The binder in this story covers part of a β-sheet and its neighbouring loops on CyaY, a bacterial iron donor protein. The surface mixes acidic side chains and hydroxyl groups with small greasy patches of valine, alanine and proline. The binder is a 119-residue nanobody, numbered sequentially along its chain rather than by an antibody scheme.

Target sequence: MIESDFLQLTEKTFEEAEAFADANYPNSDSYREGNVLTIELEDGPSVVINRQEAMQEMWLAAPSGGFHFKHDADGSLRCTRDGVLFETYLQRALEGR

Starting nanobody: QVQLVESGGGLVQPGGSLRLSCAASGFTISDAHMYWVRQAPGKGPEWLSHMIAYTGRTKYTDSVKGRFTISRDNAKNTLYLQMNSLKPDDTAVYYCVALVLGGNFGYYWGQGTQVTVSS

Structure prediction before any mutation:
């Protein structure tokens, strides 16, 4: 993937993750520092999304584990181990799963 | 490489106080989101308090707000939990948890320290 396309797609992914957290977890605080987005829950674990530019991956950390994502041929961001969508993993992480 | 070692647990009477310590190695504590989590018998984990990376801003769950204080000493690479006005319901294993943001990105758990509040 061209690096500029990766950066554009992942900026959109960051924005969508923030919007999802704001809409569904109104007491959460989301904040971004460079390639790191933290979604801070009030009485639960934070979920952190880390953009790995050199590898062209998005990484997600939750108490259940660390997960790595790459874009497939249609542009969907999918887990490198099981092909599940990033959005599904984000929802699970925020639900404590 | 990354290690979290809790200490300071023990038996204390209701109304008493304890200070838990968590010695961190393999990362700089101020570069991580740091948590205290407890697990009582027959219950799920309860995320009590955290201190965010860098600025050190703190948050507490309602059950401990006003009684427990999270703090860190960056020079000692150590996280603390000061627990006051302890109640029997505070009896649990207390875990130090780190969400490391830089190298070694991810969640790490200590082995836990037992706190028992009983008359």
């Amino acid at each position: 993937m061209i690096e500029s396309d990766f950066l554009q797609l992942t900026e959109k992914t960051f924005e969508e993750a923030e919007a999802f957290a704001d809409a569904n977890y109104p007491n959460s605080d989301s904040y971004r520092e460079g390639n790191v987005l933290t979604i801070e829950l009030e009485d639960g674990p934070s979920v952190v999304i880390n953009r790995q530019e050199a590898m062209q991956e998005m990484w997600l950390a939750a108490p259940s584990g660390g997960f790595h994502f790459k874009h497939d041929a249609d542009g969907s961001l999918r887990c490198t181990r099981d092909g599940v969508l990033f959005e599904t993993y984000l929802q699970r992480a925020l639900e404590g799963r | 490489q990354v290690q979290l070692v809790e200490s300071g647990g023990g038996l204390v009477q209701p109304g008493g106080s304890l200070r838990l310590s968590c010695a961190a190695s393999g990362f700089t504590i101020s570069d991580a989101h740091m948590y205290w989590v407890r697990q009582a018998p027959g219950k799920g984990p309860e995320w009590l308090s955290h201190m965010i990376a860098y600025t050190g801003r703190t948050k507490y769950t309602d059950s401990v707000k006003g009684r427990f204080t999270i703090s860190r000493d960056n020079a000692k690479n150590t996280l603390y939990l000061q627990m006051n006005s302890l109640k029997p319901d505070d009896t649990a294993v207390y875990y130090c948890v780190a969400l490391v943001l830089g190298g070694n990105f991810g969640y790490y758990w200590g082995q836990g320290t037992q706190v028992t509040v009983s008359s």

Nothing here has been made or tested, so every structure and binding effect is a prediction. Each round makes one swap in the parent, the best design so far.

## Round 1: H33E

If H33E is engineered into CDR1, the target is predicted to find the nanobody a much tighter partner. His33 touches and hydrogen bonds to the target's Thr38, whereas the glutamate bonds to the target's Ser46. Adding an acid to an acidic surface looks risky, but a carboxylate is a good acceptor for a serine hydroxyl, which may explain the gain. This variant becomes the parent.

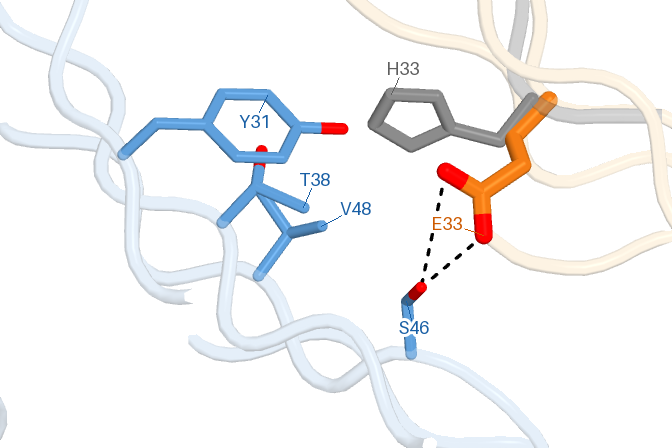
H33E near the target's Tyr31, Thr38, Ser46 and Val48, with the old side chain gray, the new one orange and target residues blue. Here and below, any dashes link polar atoms that lie close in one sampled model; the discussion ignores those that don't recur across predictions.

## Round 2: Y107F

Per the model, Y107F in CDR3 probably lowers affinity sharply. Phenylalanine keeps the ring's contacts with the target's Pro45, Ala61, Ala62 and Pro63, but has no hydroxyl to bond to the backbone of Ser46. That bond appears to matter a great deal, and Tyr107 stays.

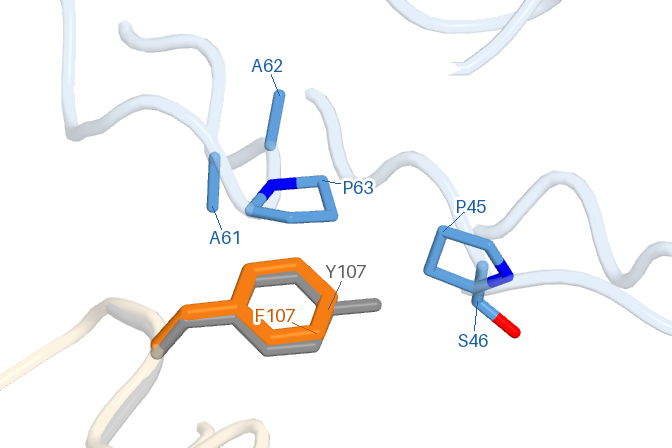
Y107F beside the target's Pro45, Ser46, Ala61, Ala62 and Pro63.

## Round 3: L101S

When L101S is introduced into CDR3, predicted binding declines. Leucine rests against the target's Val48, while the short, polar serine only grazes Val48 and Val36. The likely cost is lost hydrophobic cover, so the parent keeps Leu101.

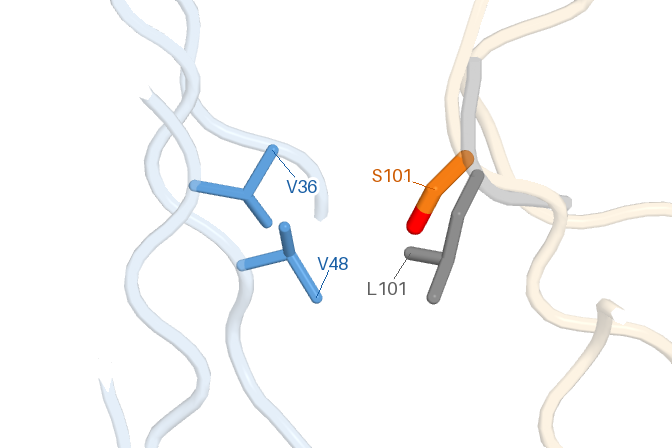
L101S with the target's Val36 and Val48.

## Round 4: L99I

All told, the L99I variant is expected to bind much more weakly. Both side chains reach from CDR3 to the target's Val48, but contacts shift elsewhere. Some are gained, while the binder's Glu33 loses its bond to Ser46, and its Tyr35 and Trp47 leave the target's Pro45 and Pro63, respectively. Isoleucine branches closer to the backbone, which may disturb the fit. Leu99 stays.

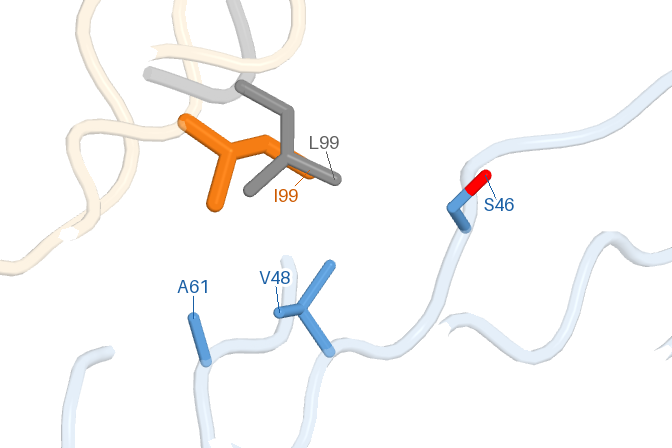
L99I near the target's Ser46, Val48 and Ala61.

## Round 5: R57K

With R57K in CDR2, the target should find the nanobody a looser partner, according to the model. Arginine forms a salt bridge with the target's Glu40, whereas lysine merely brushes Asp29. Keeping the charge does not keep the contact, perhaps because lysine is shorter, and the swap is dropped.

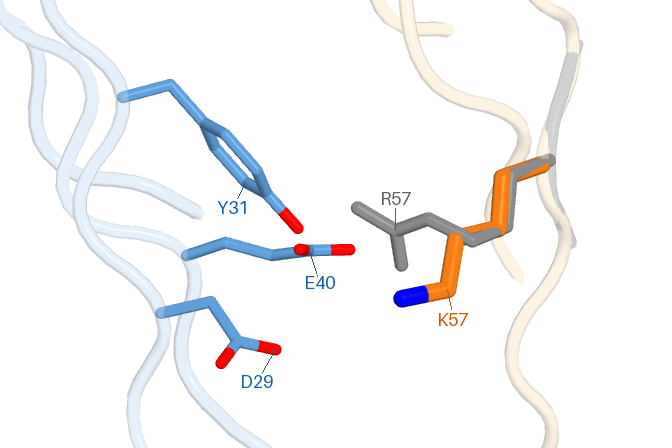
R57K with the target's Asp29, Tyr31 and Glu40.

## Round 6: I52N

The model suggests that I52N in CDR2 boosts affinity. Isoleucine hardly meets the target's Tyr31 and Glu40, but asparagine settles against both and hydrogen bonds to Glu40. The binder's nearby Tyr54 joins in, touching the target's Tyr31 and Glu33 and bonding to Thr38. These gains seem to outweigh the loss of the salt bridge made by the binder's Arg57. The parent now carries H33E and I52N.

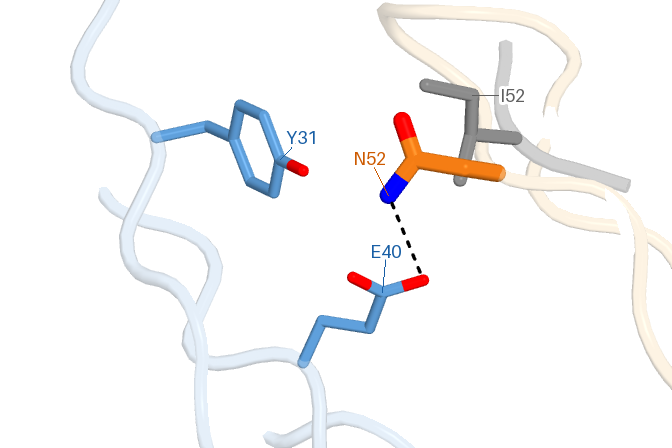
I52N beside the target's Tyr31 and Glu40.

## Round 7: K59N

When K59N enters CDR2, computed binding falls steeply. Lys59 forms salt bridges with the target's Asp29 and Glu40, while the shorter, neutral asparagine makes no lasting contact. The binder's Arg57 regains its bridge to Glu40, but that is apparently no substitute. Lys59 stays.

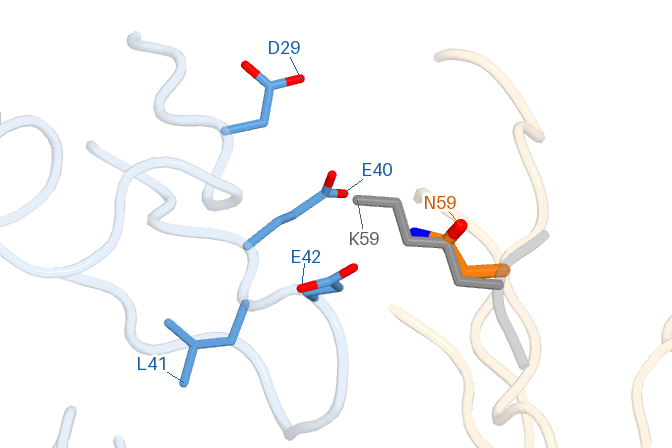
K59N near the target's Asp29, Glu40, Leu41 and Glu42.

## Round 8: Y107S

Overall, the Y107S variant is predicted to bind far more weakly. Serine bonds to the backbone of the target's Ala62 and Pro63 and touches Gly65, but gives up tyrosine's bond to Ser46 and its contact with Ala61. A hydroxyl alone seems insufficient without the ring that positions it, and the swap is discarded.

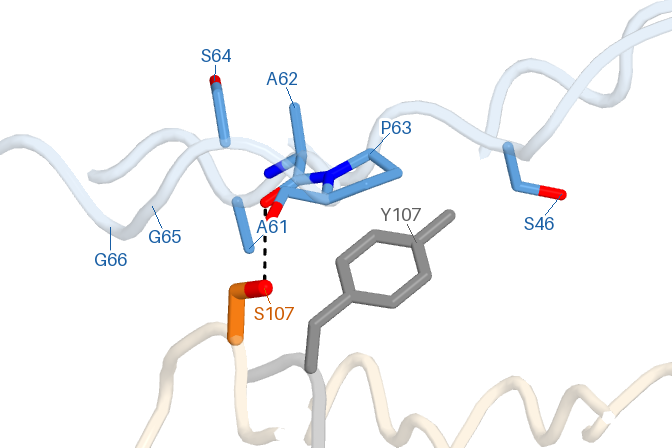
Y107S with the target's Ser46 and the stretch from Ala61 to Gly66.

## Round 9: N52S

Build in N52S, and the target is expected to find the nanobody a much looser partner. Serine holds none of asparagine's contacts with the target's Tyr31 and Glu40, and the binder's Tyr54 and Thr55 lose their hold on Thr38 and Tyr31, respectively. Serine is polar but probably too short, so Asn52 stays.

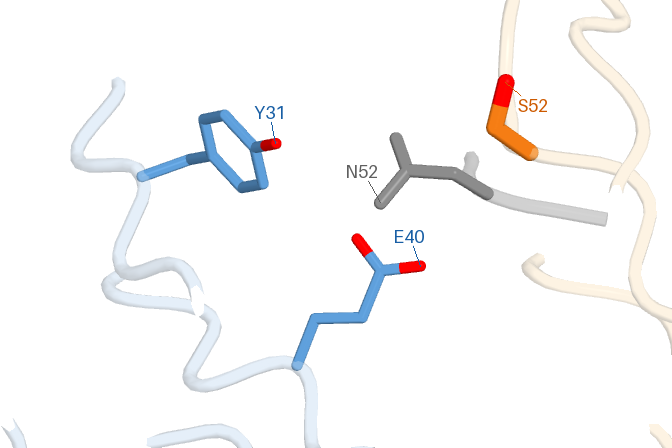
N52S beside the target's Tyr31 and Glu40.

## Round 10: L99I

Per the model, L99I, now tried with Asn52 in place, lowers affinity greatly. Isoleucine keeps leucine's contact with the target's Val48 and adds Ser46. Yet the binder's Glu33, His50 and Tyr54 lose their hydrogen bonds to Ser46, Glu40 and Thr38, respectively. The harm again seems to lie away from the swap itself, and the parent is unchanged.

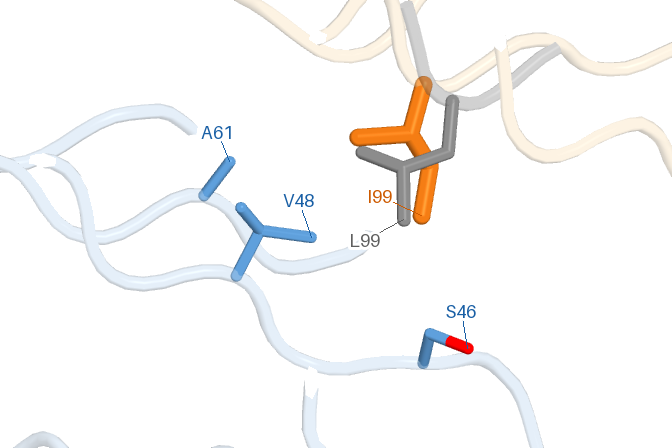
L99I with the target's Ser46, Val48 and Ala61.

## Round 11: Y107F

When Y107F is introduced into this parent, modelled binding drops sharply. The ring still lies against the target's Ala62 and Pro63 and picks up Pro45, but the bond to the Ser46 backbone goes, as does the binder's Tyr54 bond to Thr38. This again points to the hydroxyl, and Tyr107 stays.

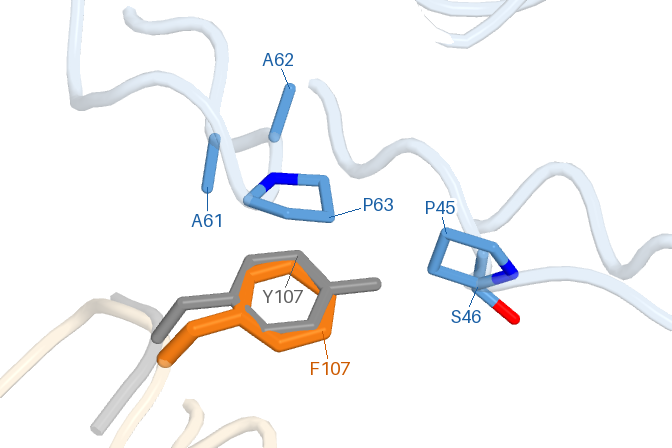
Y107F near the target's Pro45, Ser46, Ala61, Ala62 and Pro63.

## Round 12: L99Y

All told, the L99Y variant is computed to bind much more weakly. Leucine sits against the target's Val48, but with tyrosine the model cannot place the binder reliably, so there are no new contacts to read. The ring may simply be too bulky. Leu99 stays.

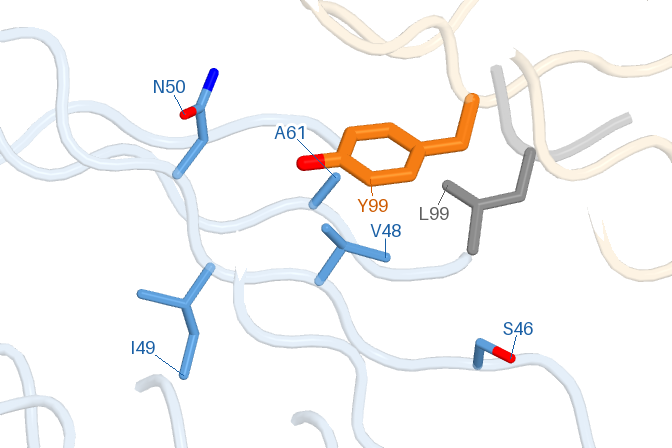
L99Y with the target's Ser46, Val48, Ile49, Asn50 and Ala61.

## Round 13: F105I

If F105I is engineered into CDR3, the target is predicted to find the nanobody a tighter partner. Phenylalanine touches the target's Val48, Asn50, Trp59 and Ala61. Isoleucine keeps only Val48 and Asn50, and the binder's Tyr107 also lets go of Ala61. The contacts do not explain the gain, though a smaller hydrophobic side chain may sit more easily here. F105I joins H33E and I52N in the parent.

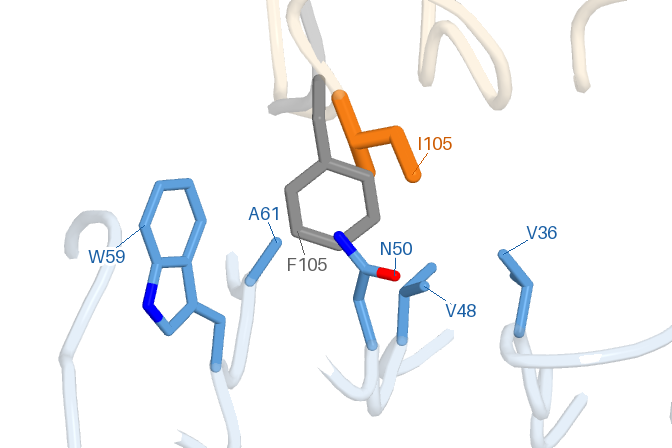
F105I near the target's Val36, Val48, Asn50, Trp59 and Ala61.

## Round 14: Y107S

The model indicates that Y107S, now alongside Ile105, lowers affinity severely. Tyrosine touches the target's Pro45, Ala62 and Pro63 and bonds to the Ser46 backbone, while the serine variant yields no trustworthy binding arrangement. That fits a role for tyrosine as an anchor, and it stays.

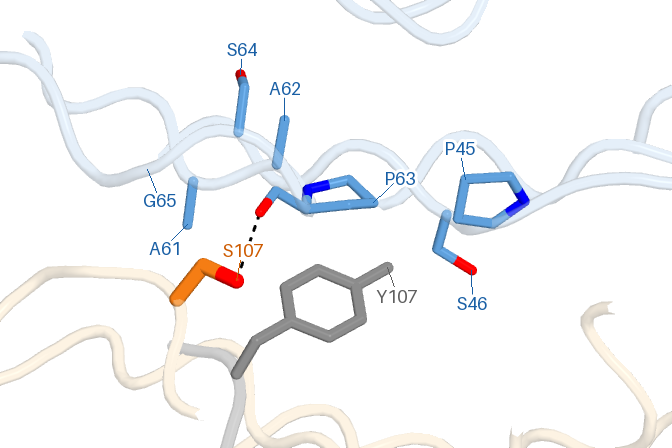
Y107S with the target's Pro45, Ser46 and the stretch from Ala61 to Gly65.

## Round 15: E33I

When E33I is introduced into CDR1, predicted binding declines steeply. The binder's Glu33 bonds to the target's Ser46, despite lying close to the like-charged Glu40. Isoleucine removes that repulsion but only skims Tyr31, Thr38 and Ser46, and the binder's Tyr54 loses its bond to Thr38. The Ser46 bond seems worth the electrostatic price, so the glutamate stays.

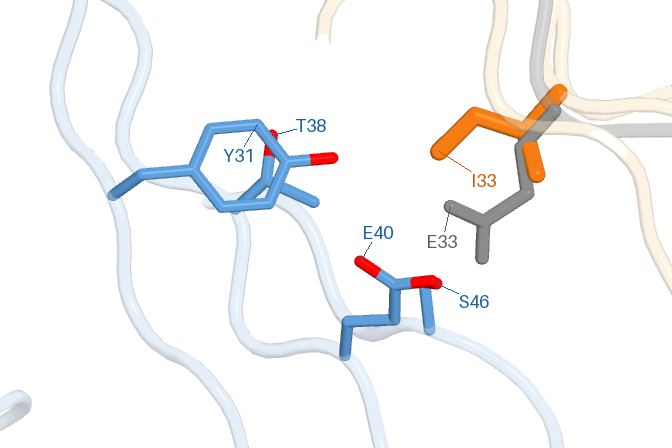
E33I near the target's Tyr31, Thr38, Glu40 and Ser46.

## Round 16: N52V

On balance, the N52V variant is expected to bind far more weakly. Valine scarcely reaches the target's Glu40, cannot hydrogen bond to it and loses Tyr31. The binder's Tyr54 also leaves the target's Tyr31 and Glu33 and loses its Thr38 bond. Taken with isoleucine and serine, this suggests the position needs both reach and polarity. Asn52 stays.

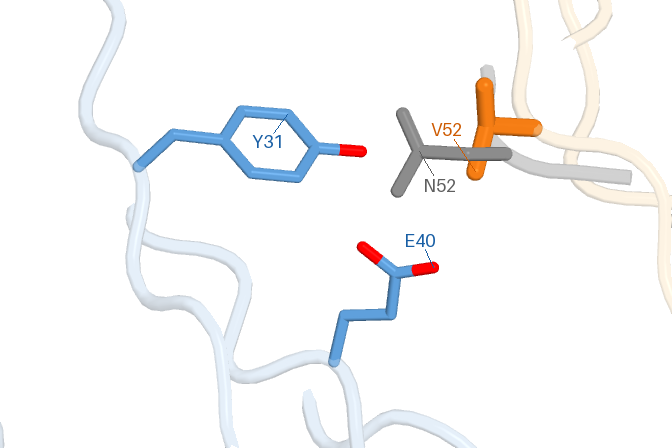
N52V beside the target's Tyr31 and Glu40.

## Round 17: L99I

With L99I added to the parent carrying Ile105, the target is predicted to find the nanobody a much looser partner. Leucine's contact with the target's Val48 gives way to a complex too uncertain to interpret. As before, leucine's shape seems to matter, and it stays.

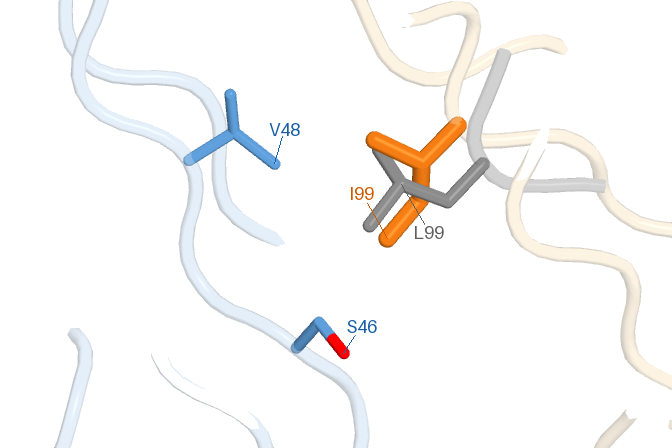
L99I with the target's Ser46 and Val48.

## What the target wants

The best design carries H33E, I52N and F105I. It is predicted to bind much more strongly than the starting nanobody, with a confidently modelled interface.

Final nanobody: QVQLVESGGGLVQPGGSLRLSCAASGFTISDAEMYWVRQAPGKGPEWLSHMNAYTGRTKYTDSVKGRFTISRDNAKNTLYLQMNSLKPDDTAVYYCVALVLGGNIGYYWGQGTQVTVSS

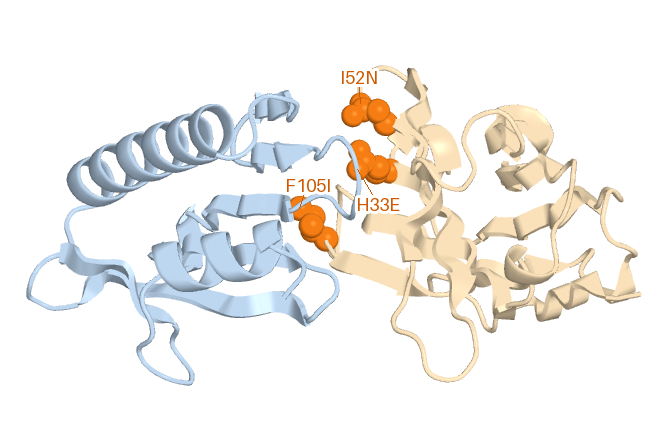
The whole final complex, with the target pale blue, the binder pale orange and side chains that differ from the start as orange spheres.

Around the target's Asp29 and Glu40, the predictions favor positive charge and hydrogen bond donors with enough reach. The binder's Lys59 bridges both acids, while Asn52 bonds to Glu40 and appears to help Tyr54 meet the target's Tyr31 and Thr38. Arginine is preferred to lysine at binder position 57, although its salt bridge is absent from the final design.

At the target's Ser46, they favor hydrogen bonds from the binder's Glu33 and Tyr107, the latter needing both ring and hydroxyl. Over the target's Val48, they favor medium-sized aliphatic side chains: the binder's Leu99, Leu101 and Ile105. The binder's Tyr35, Trp47 and His50 also hold the interface throughout the improvements, but are never swapped.

The predictions argue against short or greasy side chains at binder position 52, isoleucine at 33, asparagine at 59, isoleucine or tyrosine at 99, serine at 101, and phenylalanine or serine at 107. On this surface, even a conservative-looking swap can carry a large predicted cost.